A lysine on a loop just beyond an exposed strand marks this site on the META domain-containing protein from Spirosoma, the target of an 88-residue minibinder. No binding was measured: all structures and outcomes here were computed.

Target sequence (possibly one domain of the protein): MKALVLVCLAALTMSFSGCERNTDTVVPANAEQLTGNWTLLEADYPVTLLIERGMQTWEREPDKAFRLSGESSVNLYTTTLTYKDPAAADITIGPVSSTKRAGPPEALAFELTYFNRLQAVTRYELTSQNRLRLFYTQDNERGVLVYEKR

Starting binder: DSDSFSFEDYDVDHDKVLELAKEELGDKDYKLKNVFIAEYDPEEDGAEYNYDLSFVFKKDGEKRYVDVYYNKDKDEYYVKEITEEEFL

Folding the sequences together gives this model.
């Protein structure tokens, strides 16, 4: 895990000598790197994941941080990612909503497994600009969903 | 980019159908896990309803399933708890 973290606290004050440079370069460490289009690696079917900020459509759940959406093996899907502890990248994945398309039984089985694993995610790691790891734990299964940025 | 799914793309009141599903379930300890939505055209598909939503709720490893059907022309809902076999 890379520990490159840049924190700027100048938002509360109108700093005059160094703040403009910090303002130009300050980005929340995980926000920009997490957003974007991702593809699930080592999957039997193409699976995409779009991560974006845009919590206004979920006003009833103001603690949501990101909207997640994409296409799995058969259906389009959406869910949410909220932080329990941003410093530790501890997160909760919300309920998955999806379309209800018909498809081959094996593709539908893959999809349900993917949704179950995604919903069991408890933390993430960004190991590079192009690699996102979502760590899940459910029942007797621990694992990782690995995505590559497009 | 056009792969995103949005519940607002469907002409059905999300809060209403979720409320109906929760009322049918009757146990607030169950938490929403999944929602599946299908849209039908009665003229082309011969369906009695425009929308078929399947809700999956979970409590400590136990799952319960509720279907909500909505006919937008009649503004009528049909709600039914179903078995796992019916859902699958």
């Amino acid at each position: 895990m890379k520990a490159l973290v840049l924190v700027c606290l100048a938002a509360l004050t109108m700093s005059f000598s160094g703040c403009e440079r910090n303002t130009d370069t300050v980005v929340p460490a995980n926000a920009e790197q997490l957003t974007g289009n991702w593809t699930l690696l080592e999957a039997d079917y193409p699976v995409t994941l779009l991560i974006e900020r845009g919590m206004q459509t979920w006003e009833r759940e103001p603690d949501k941080a990101f909207r997640l959406s994409g296409e799995s093996s058969v259906n389009l899907y959406t869910t949410t990612l909220t932080y329990k502890d941003p410093a530790a990248a501890d997160i909760t994945i919300g309920p998955v909503s999806s379309t209800k398309r018909a498809g081959p039984p094996e593709a539908l089985a893959f999809e349900l497994t993917y949704f179950n694993r995604l919903q069991a995610v408890t933390r993430y790691e960004l190991t590079s600009q192009n690699r996102l790891r979502l760590f899940y734990t459910q029942d007797n299964e621990r694992g990782v969903l690995v995505y590559e940025k497009r | 980019d056009s792969d995103s799914f949005s519940f607002e793309d469907y002409d059905v009141d999300h809060d209403k159908v979720l409320e109906l599903a929760k009322e049918e379930l009757g146990d607030k300890d169950y938490k929403l896990k999944n929602v599946f939505i299908a849209e039908y055209d009665p003229e082309e598909d011969g369906a009695e309803y425009n929308y078929d939503l399947s809700f999956v709720f979970k409590k400590d490893g136990e799952k319960r399933y509720v279907d909500v059907y909505y006919n937008k022309d009649k503004d009528e809902y049909y709600v039914k708890e179903i078995t796992e076999e019916e859902f699958l």

That lysine, target Lys100, initially met binder Phe36, Ala38, Asp52 and Ser54. The binder's first strand paired with the target backbone at Val96, Ser98 and Lys100, while its N-terminal loop lay across neighboring side chains. Each step changed the running best, at first this starting design, and was compared with it.

## Step 1: Phe5 and Asn34

The changes were phenylalanine 5 to histidine and asparagine 34 to tyrosine. Phe5 had covered target residues 76–78 and 97–99, its backbone hydrogen-bonded to Arg67; Asn34 had hydrogen-bonded to target Gln119. Our calculations indicated that the pair disfavored complex formation. No reliable arrangement emerged, perhaps because histidine offered less nonpolar surface or tyrosine was too bulky.

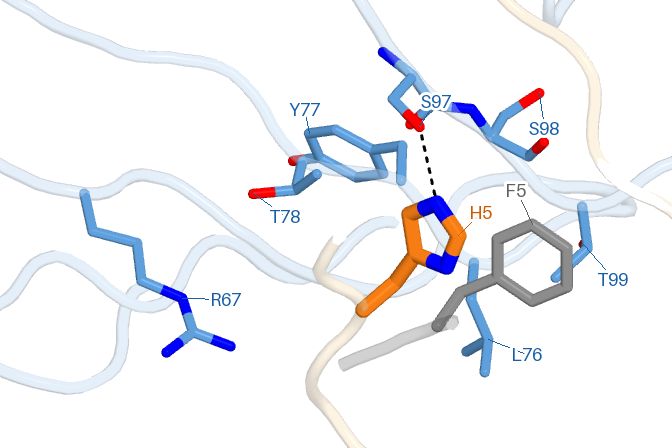
Phenylalanine 5 to histidine near target Arg67, Leu76 and Thr99, with the old side chain gray, the new orange and target residues blue. Each close-up shows one of several predicted models, with close polar atoms joined by dashes; the text goes by what most predictions agree on, which may be fewer bonds.

## Step 2: Ala38

Alanine 38, in the first strand against target Lys100, was changed to glutamate. This change within the binding region was predicted to favor binding, and it was carried forward.

Glu38 still touched Lys100, without a salt bridge, though their opposite charges may have helped. The binder also shifted. Its Phe7 gained target Thr99, Glu8 formed a salt bridge with target Arg67, and Asp3 left the like-charged target Glu71. Phe7 now covered most of the patch that Phe5 had held.

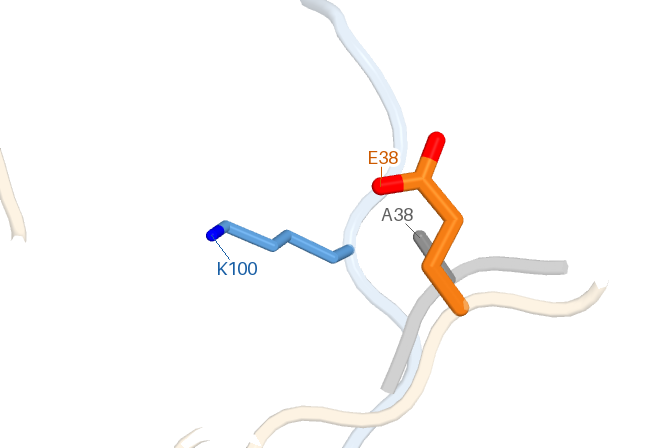
Alanine 38 to glutamate beside target Lys100.

## Step 3: Leu32

Leucine 32, a first-strand residue resting on target Pro95, was changed to alanine. Introducing alanine greatly decreased the predicted affinity. The complex could not be modelled with confidence, probably because a methyl group was too short to cover the proline ring.

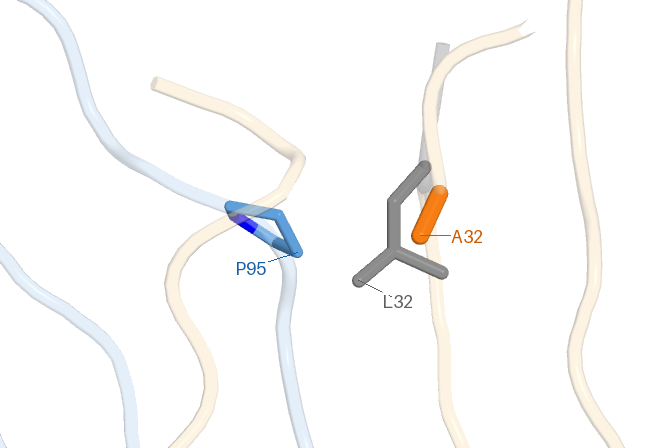
Leucine 32 to alanine, overlaid on the earlier complex beside target Pro95.

## Step 4: Lys33

Lysine 33, whose backbone hydrogen-bonded to target Val96 and Gln119, was changed to phenylalanine. The thing to know is that this greatly weakened the modelled interaction. Phe33 kept those bonds and leaned on target Asn116 and Gln119, but the binder shifted and Phe7 lost target Thr78 and Thr99. A rigid ring may have suited those polar amides poorly.

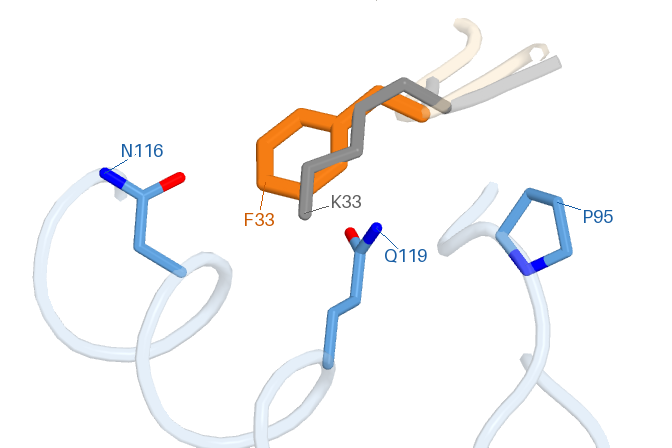
Lysine 33 to phenylalanine near target Pro95, Asn116 and Gln119.

## Step 5: Lys33 and Ile37

Lysine 33 to arginine came with isoleucine 37 to leucine. Both old residues had paired with the target backbone, Ile37 at Ser98 and Lys100. For binding, the prediction was unfavorable.

Pairing persisted, and Arg33 hydrogen-bonded to target Asn116. However, binder Phe5 moved onto target residues 76–78, Phe7 lost both threonines, and the Glu8 salt bridge broke. That rearrangement may have outweighed the new bond.

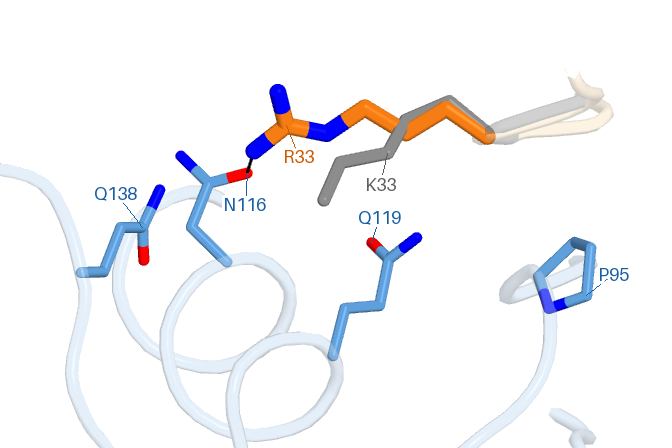
Lysine 33 to arginine near target Pro95, Asn116 and Gln119.

## Step 6: Phe5

Phenylalanine 5, now only grazing target Ser97, was changed to asparagine. Our calculations indicated that this strongly disfavored complex formation. No dependable binding mode remained. So light a contact did not explain the loss; the ring may have supported the binder's own loop.

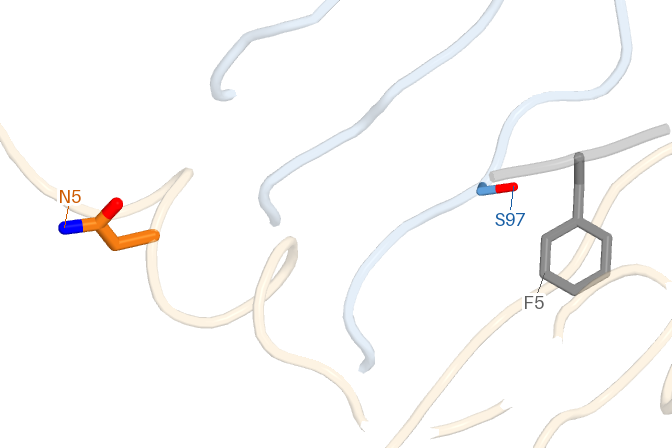
Phenylalanine 5 to asparagine, overlaid on the earlier complex beside target Ser97.

## Step 7: Tyr10 and Phe36

Tyrosine 10 to threonine accompanied phenylalanine 36 to glutamine. The loop tyrosine had brushed target Thr99, and the strand phenylalanine had lain against target Lys100. Together these changes were predicted to strongly disfavor binding. The binder's placement became uncertain. A ring can shelter a lysine's hydrocarbon stem, so losing Phe36 may have mattered, but neither change was tested alone.

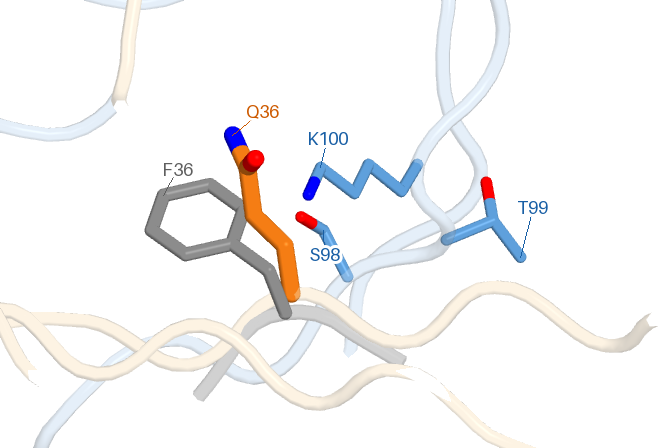
Phenylalanine 36 to glutamine near target Ser98, Thr99 and Lys100.

## Step 8: Leu32

Leucine 32, on target Pro95, was changed to tryptophan. Introducing the larger side chain decreased the computed affinity. Trp32 still met the proline, but the binder moved, bringing Phe5 onto target residues 76–78 and taking Phe7 off Thr78 and Thr99. Together with the alanine result, this suggested a preference for intermediate size.

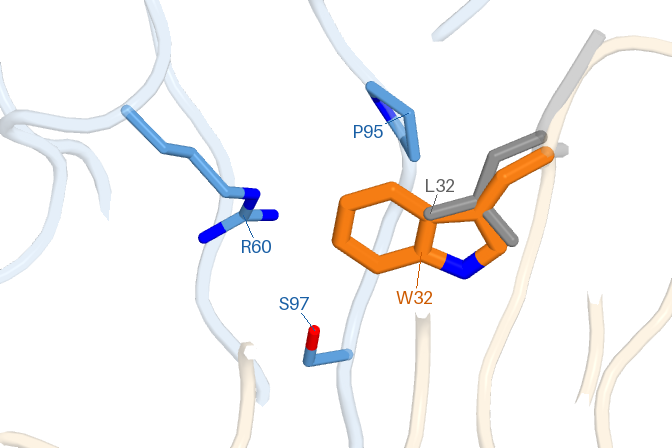
Leucine 32 to tryptophan near target Arg60, Pro95 and Ser97.

## Step 9: Phe7, Glu8 and Ile37

This step combined phenylalanine 7 to tyrosine, glutamate 8 to threonine and isoleucine 37 to leucine. Phe7 had covered target Leu76, Thr78 and residues 97–99, Glu8 had bridged to target Arg67, and Ile37 had paired with the target backbone. The combination greatly weakened the predicted interaction. No convincing complex formed; a buried hydroxyl, the missing charge or leucine's lower strand preference could each have contributed.

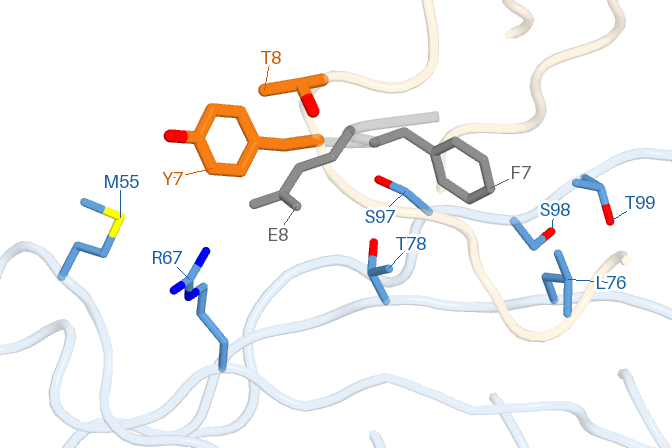
Phenylalanine 7 to tyrosine and glutamate 8 to threonine, overlaid on the earlier complex near target Arg67, Leu76 and Thr99.

## Step 10: Phe7 and Glu8

Phenylalanine 7 to histidine and glutamate 8 to aspartate altered the ring over target Leu76 and the partner of target Arg67. The computed effect on binding was strongly unfavorable. The model did not settle on a placement. Histidine was perhaps too polar for the patch, or aspartate too short to reach the arginine.

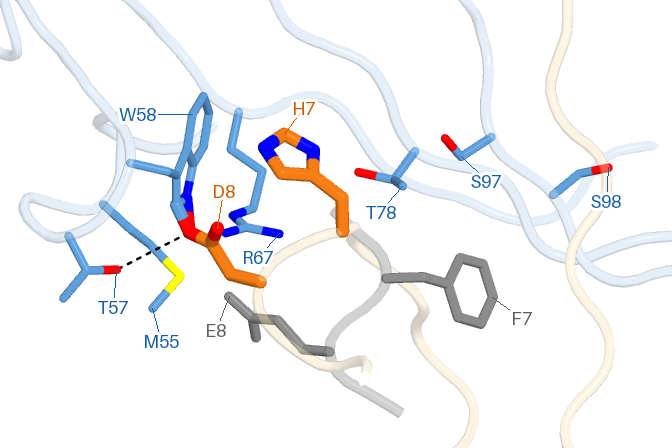
Phenylalanine 7 to histidine and glutamate 8 to aspartate near target Arg67, Thr78 and Ser97.

## Step 11: Phe7 and Leu32

Phenylalanine 7 to serine and leucine 32 to lysine replaced the residues covering the target's Leu76 patch and Pro95, respectively. Our calculations indicated that the pair strongly disfavored complex formation. Again no trustworthy arrangement was found, plausibly because two nonpolar contacts had been given polar side chains at once.

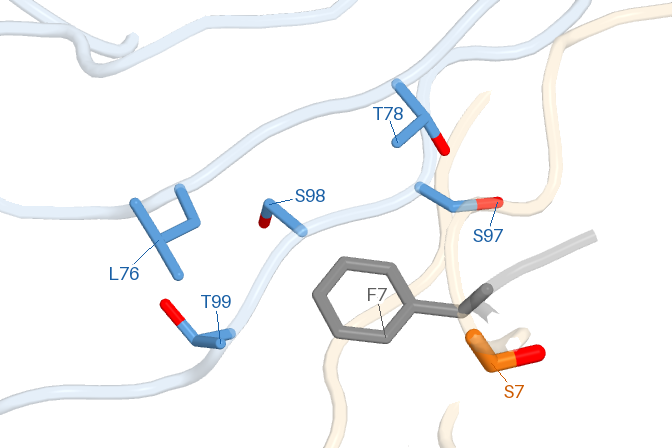
Phenylalanine 7 to serine, overlaid on the earlier complex near target Leu76, Thr78 and Thr99.

## Step 12: Lys33 and Ile37

Lysine 33 to tyrosine and isoleucine 37 to methionine changed residues paired with target Val96, Ser98 and Lys100. These changes within the binding strand were predicted to strongly disfavor binding. Met37 kept its backbone bonds. Tyr33 hydrogen-bonded to target Asn116 but lost Val96 as the binder shifted, suggesting that a side-chain bond could not replace strand pairing.

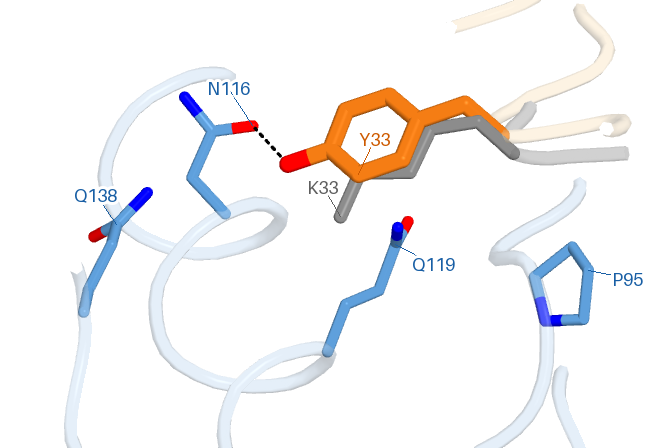
Lysine 33 to tyrosine near target Pro95, Asn116 and Gln119.

## Step 13: Phe5, Asp9 and Lys33

The changes were phenylalanine 5 to methionine, aspartate 9 to glutamate and lysine 33 to leucine. Phe5 had skimmed target Ser97, Asp9 had no lasting target contact, and Lys33 had bonded to target Val96 and Gln119. Introducing all three greatly decreased the predicted affinity. The resulting complex was too uncertain to reveal which change was responsible.

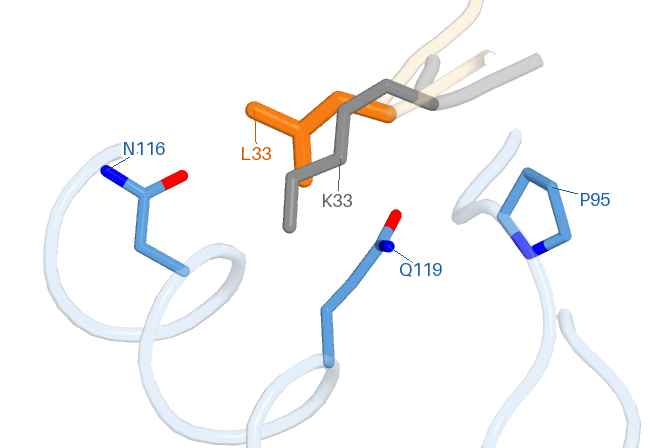
Lysine 33 to leucine near target Pro95, Asn116 and Gln119.

## Step 14: Leu53 and Leu88

Leucine 53 to phenylalanine, in the second strand, accompanied leucine 88 to glutamine at the C-terminus. Neither leucine had steadily touched the target. The pair strengthened the modelled interaction, and both changes were kept.

The new residues made no steady target contact either, and the Glu8 salt bridge to target Arg67 disappeared. Contacts therefore left the gain unexplained; the binder's own fold may have benefited.

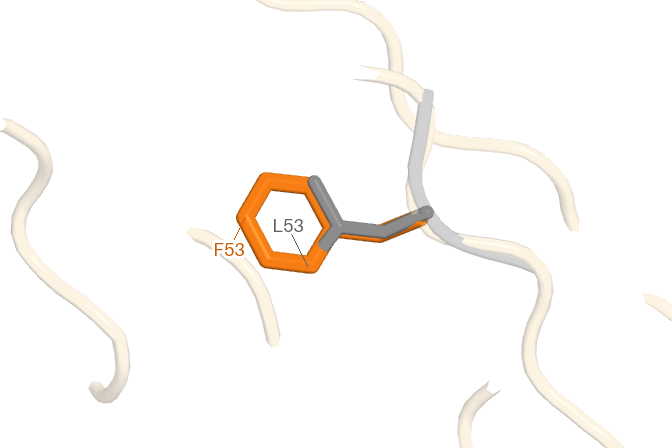
Leucine 53 to phenylalanine, with the old binder overlaid on the new complex and no target residue near enough to draw.

## Step 15: Ser2, Asp9 and Tyr10

Serine 2 to aspartate, aspartate 9 to methionine and tyrosine 10 to phenylalanine changed loop residues that then lacked steady target contacts. The predicted effect on binding was favorable, and all three joined the running best.

Met9 reached target Leu76, Phe10 settled against target Thr99, and the Glu8 salt bridge returned, while Asp2 made no steady contact. Broader nonpolar coverage around Phe7 probably helped, though no change was isolated.

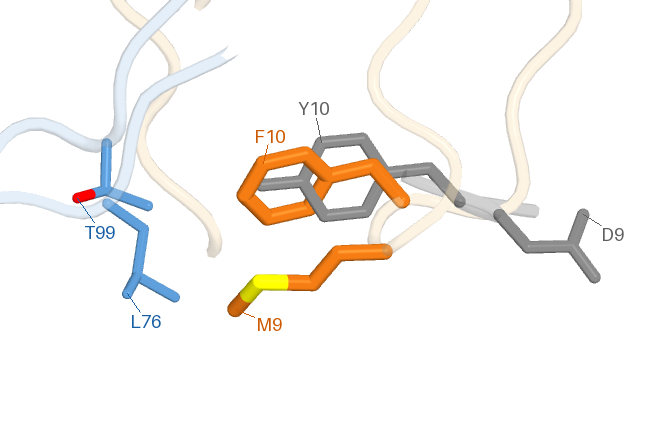
Aspartate 9 to methionine and tyrosine 10 to phenylalanine near target Leu76 and Thr99, with the old binder overlaid on the new complex.

## Step 16: Phe7 and Phe55

Phenylalanine 7 to leucine came with phenylalanine 55 to leucine. Phe7 had spanned target residues 76–78 and 97–99; Phe55, in the second strand, had no steady target contact. Our calculations indicated that the pair strongly disfavored complex formation. Leu7 lost target Leu76, Tyr77 and Ser97, although binder Phe5 took up Ser97. Leucine seemed too small for the patch, but the change at 55 may also have disturbed the fold.

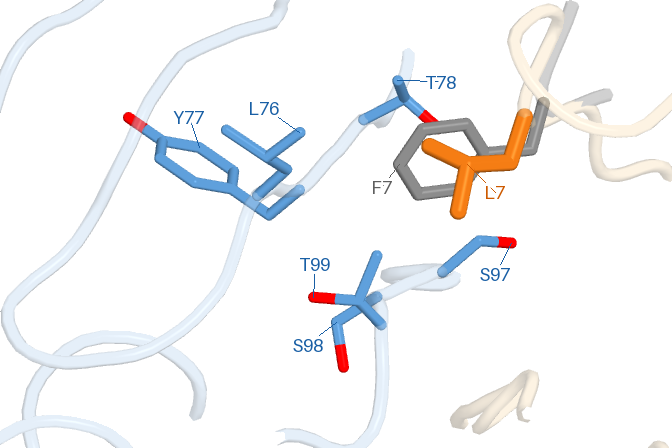
Phenylalanine 7 to leucine over target residues 76–78 and 97–99.

## Step 17: Glu8 and Leu32

Glutamate 8 to alanine and leucine 32 to methionine replaced the partners of target Arg67 and Pro95. These changes were predicted to strongly disfavor binding. Met32 retained the proline, whereas Ala8 lost steady contact. The missing salt bridge was a possible cause, but step 14 had improved without it, so methionine's flexibility may also have counted.

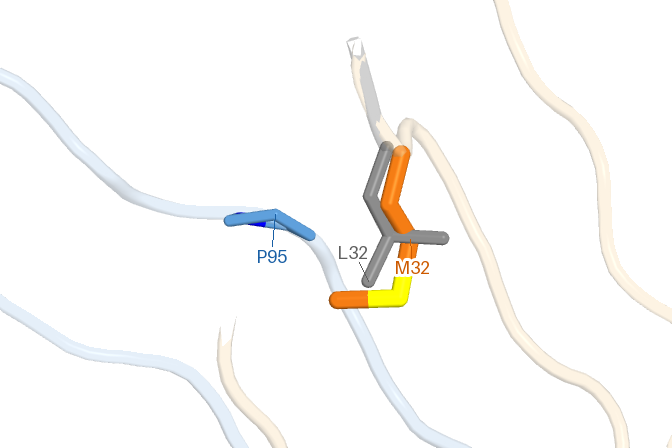
Leucine 32 to methionine beside target Pro95.

## Step 18: Phe5

Phenylalanine 5, at the fringe of target Ser97, was changed to methionine alone. Introducing it greatly decreased the computed affinity. Met5 made no steady target contact, and the binder shifted. As with asparagine, the result suggested a structural role for the ring that its target contacts did not show.

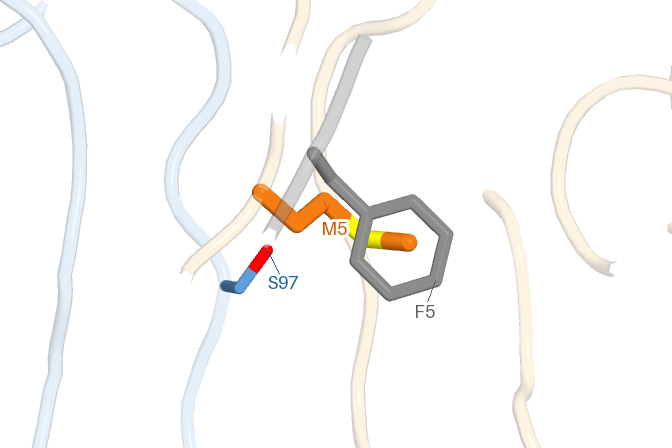
Phenylalanine 5 to methionine beside target Ser97.

## The final design

The overall best came from step 15 and carried Asp2, Met9, Phe10, Glu38, Phe53 and Gln88. It was predicted to bind far better than the start, through a confidently modelled interface.

Final binder: DDDSFSFEMFDVDHDKVLELAKEELGDKDYKLKNVFIEEYDPEEDGAEYNYDFSFVFKKDGEKRYVDVYYNKDKDEYYVKEITEEEFQ

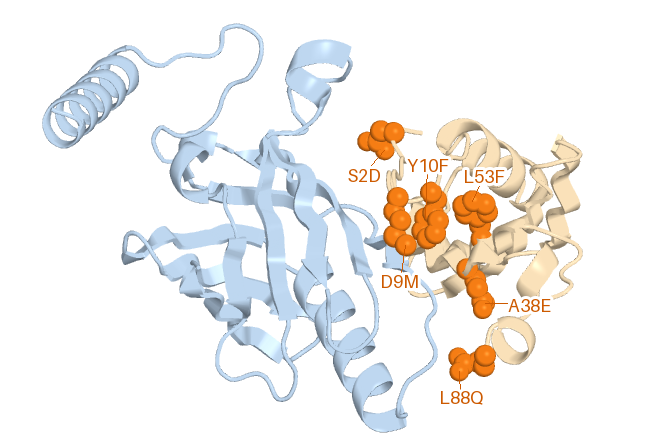
The final complex, with the target pale blue, the binder pale orange and side chains differing from the start as orange spheres.

The predictions favored a binder strand whose residues 33, 35 and 37 paired with target Val96, Ser98 and Lys100. Along it, they favored leucine at 32 on target Pro95, lysine at 33 hydrogen-bonded to target Asn116 and Gln119, and phenylalanine at 36 and glutamate at 38 against target Lys100. In the binder's loop, they favored phenylalanine at 7 across target residues 76–78 and 97–99, nonpolar residues at 9 and 10, and glutamate at 8 facing target Arg67. Support for positions 7–10, 36 and 37 came only from combined changes.

The predictions argued against much smaller or larger residues at 32, aromatic rings at 33, smaller or more polar residues at 7, and replacing Phe5, however little it touched the target.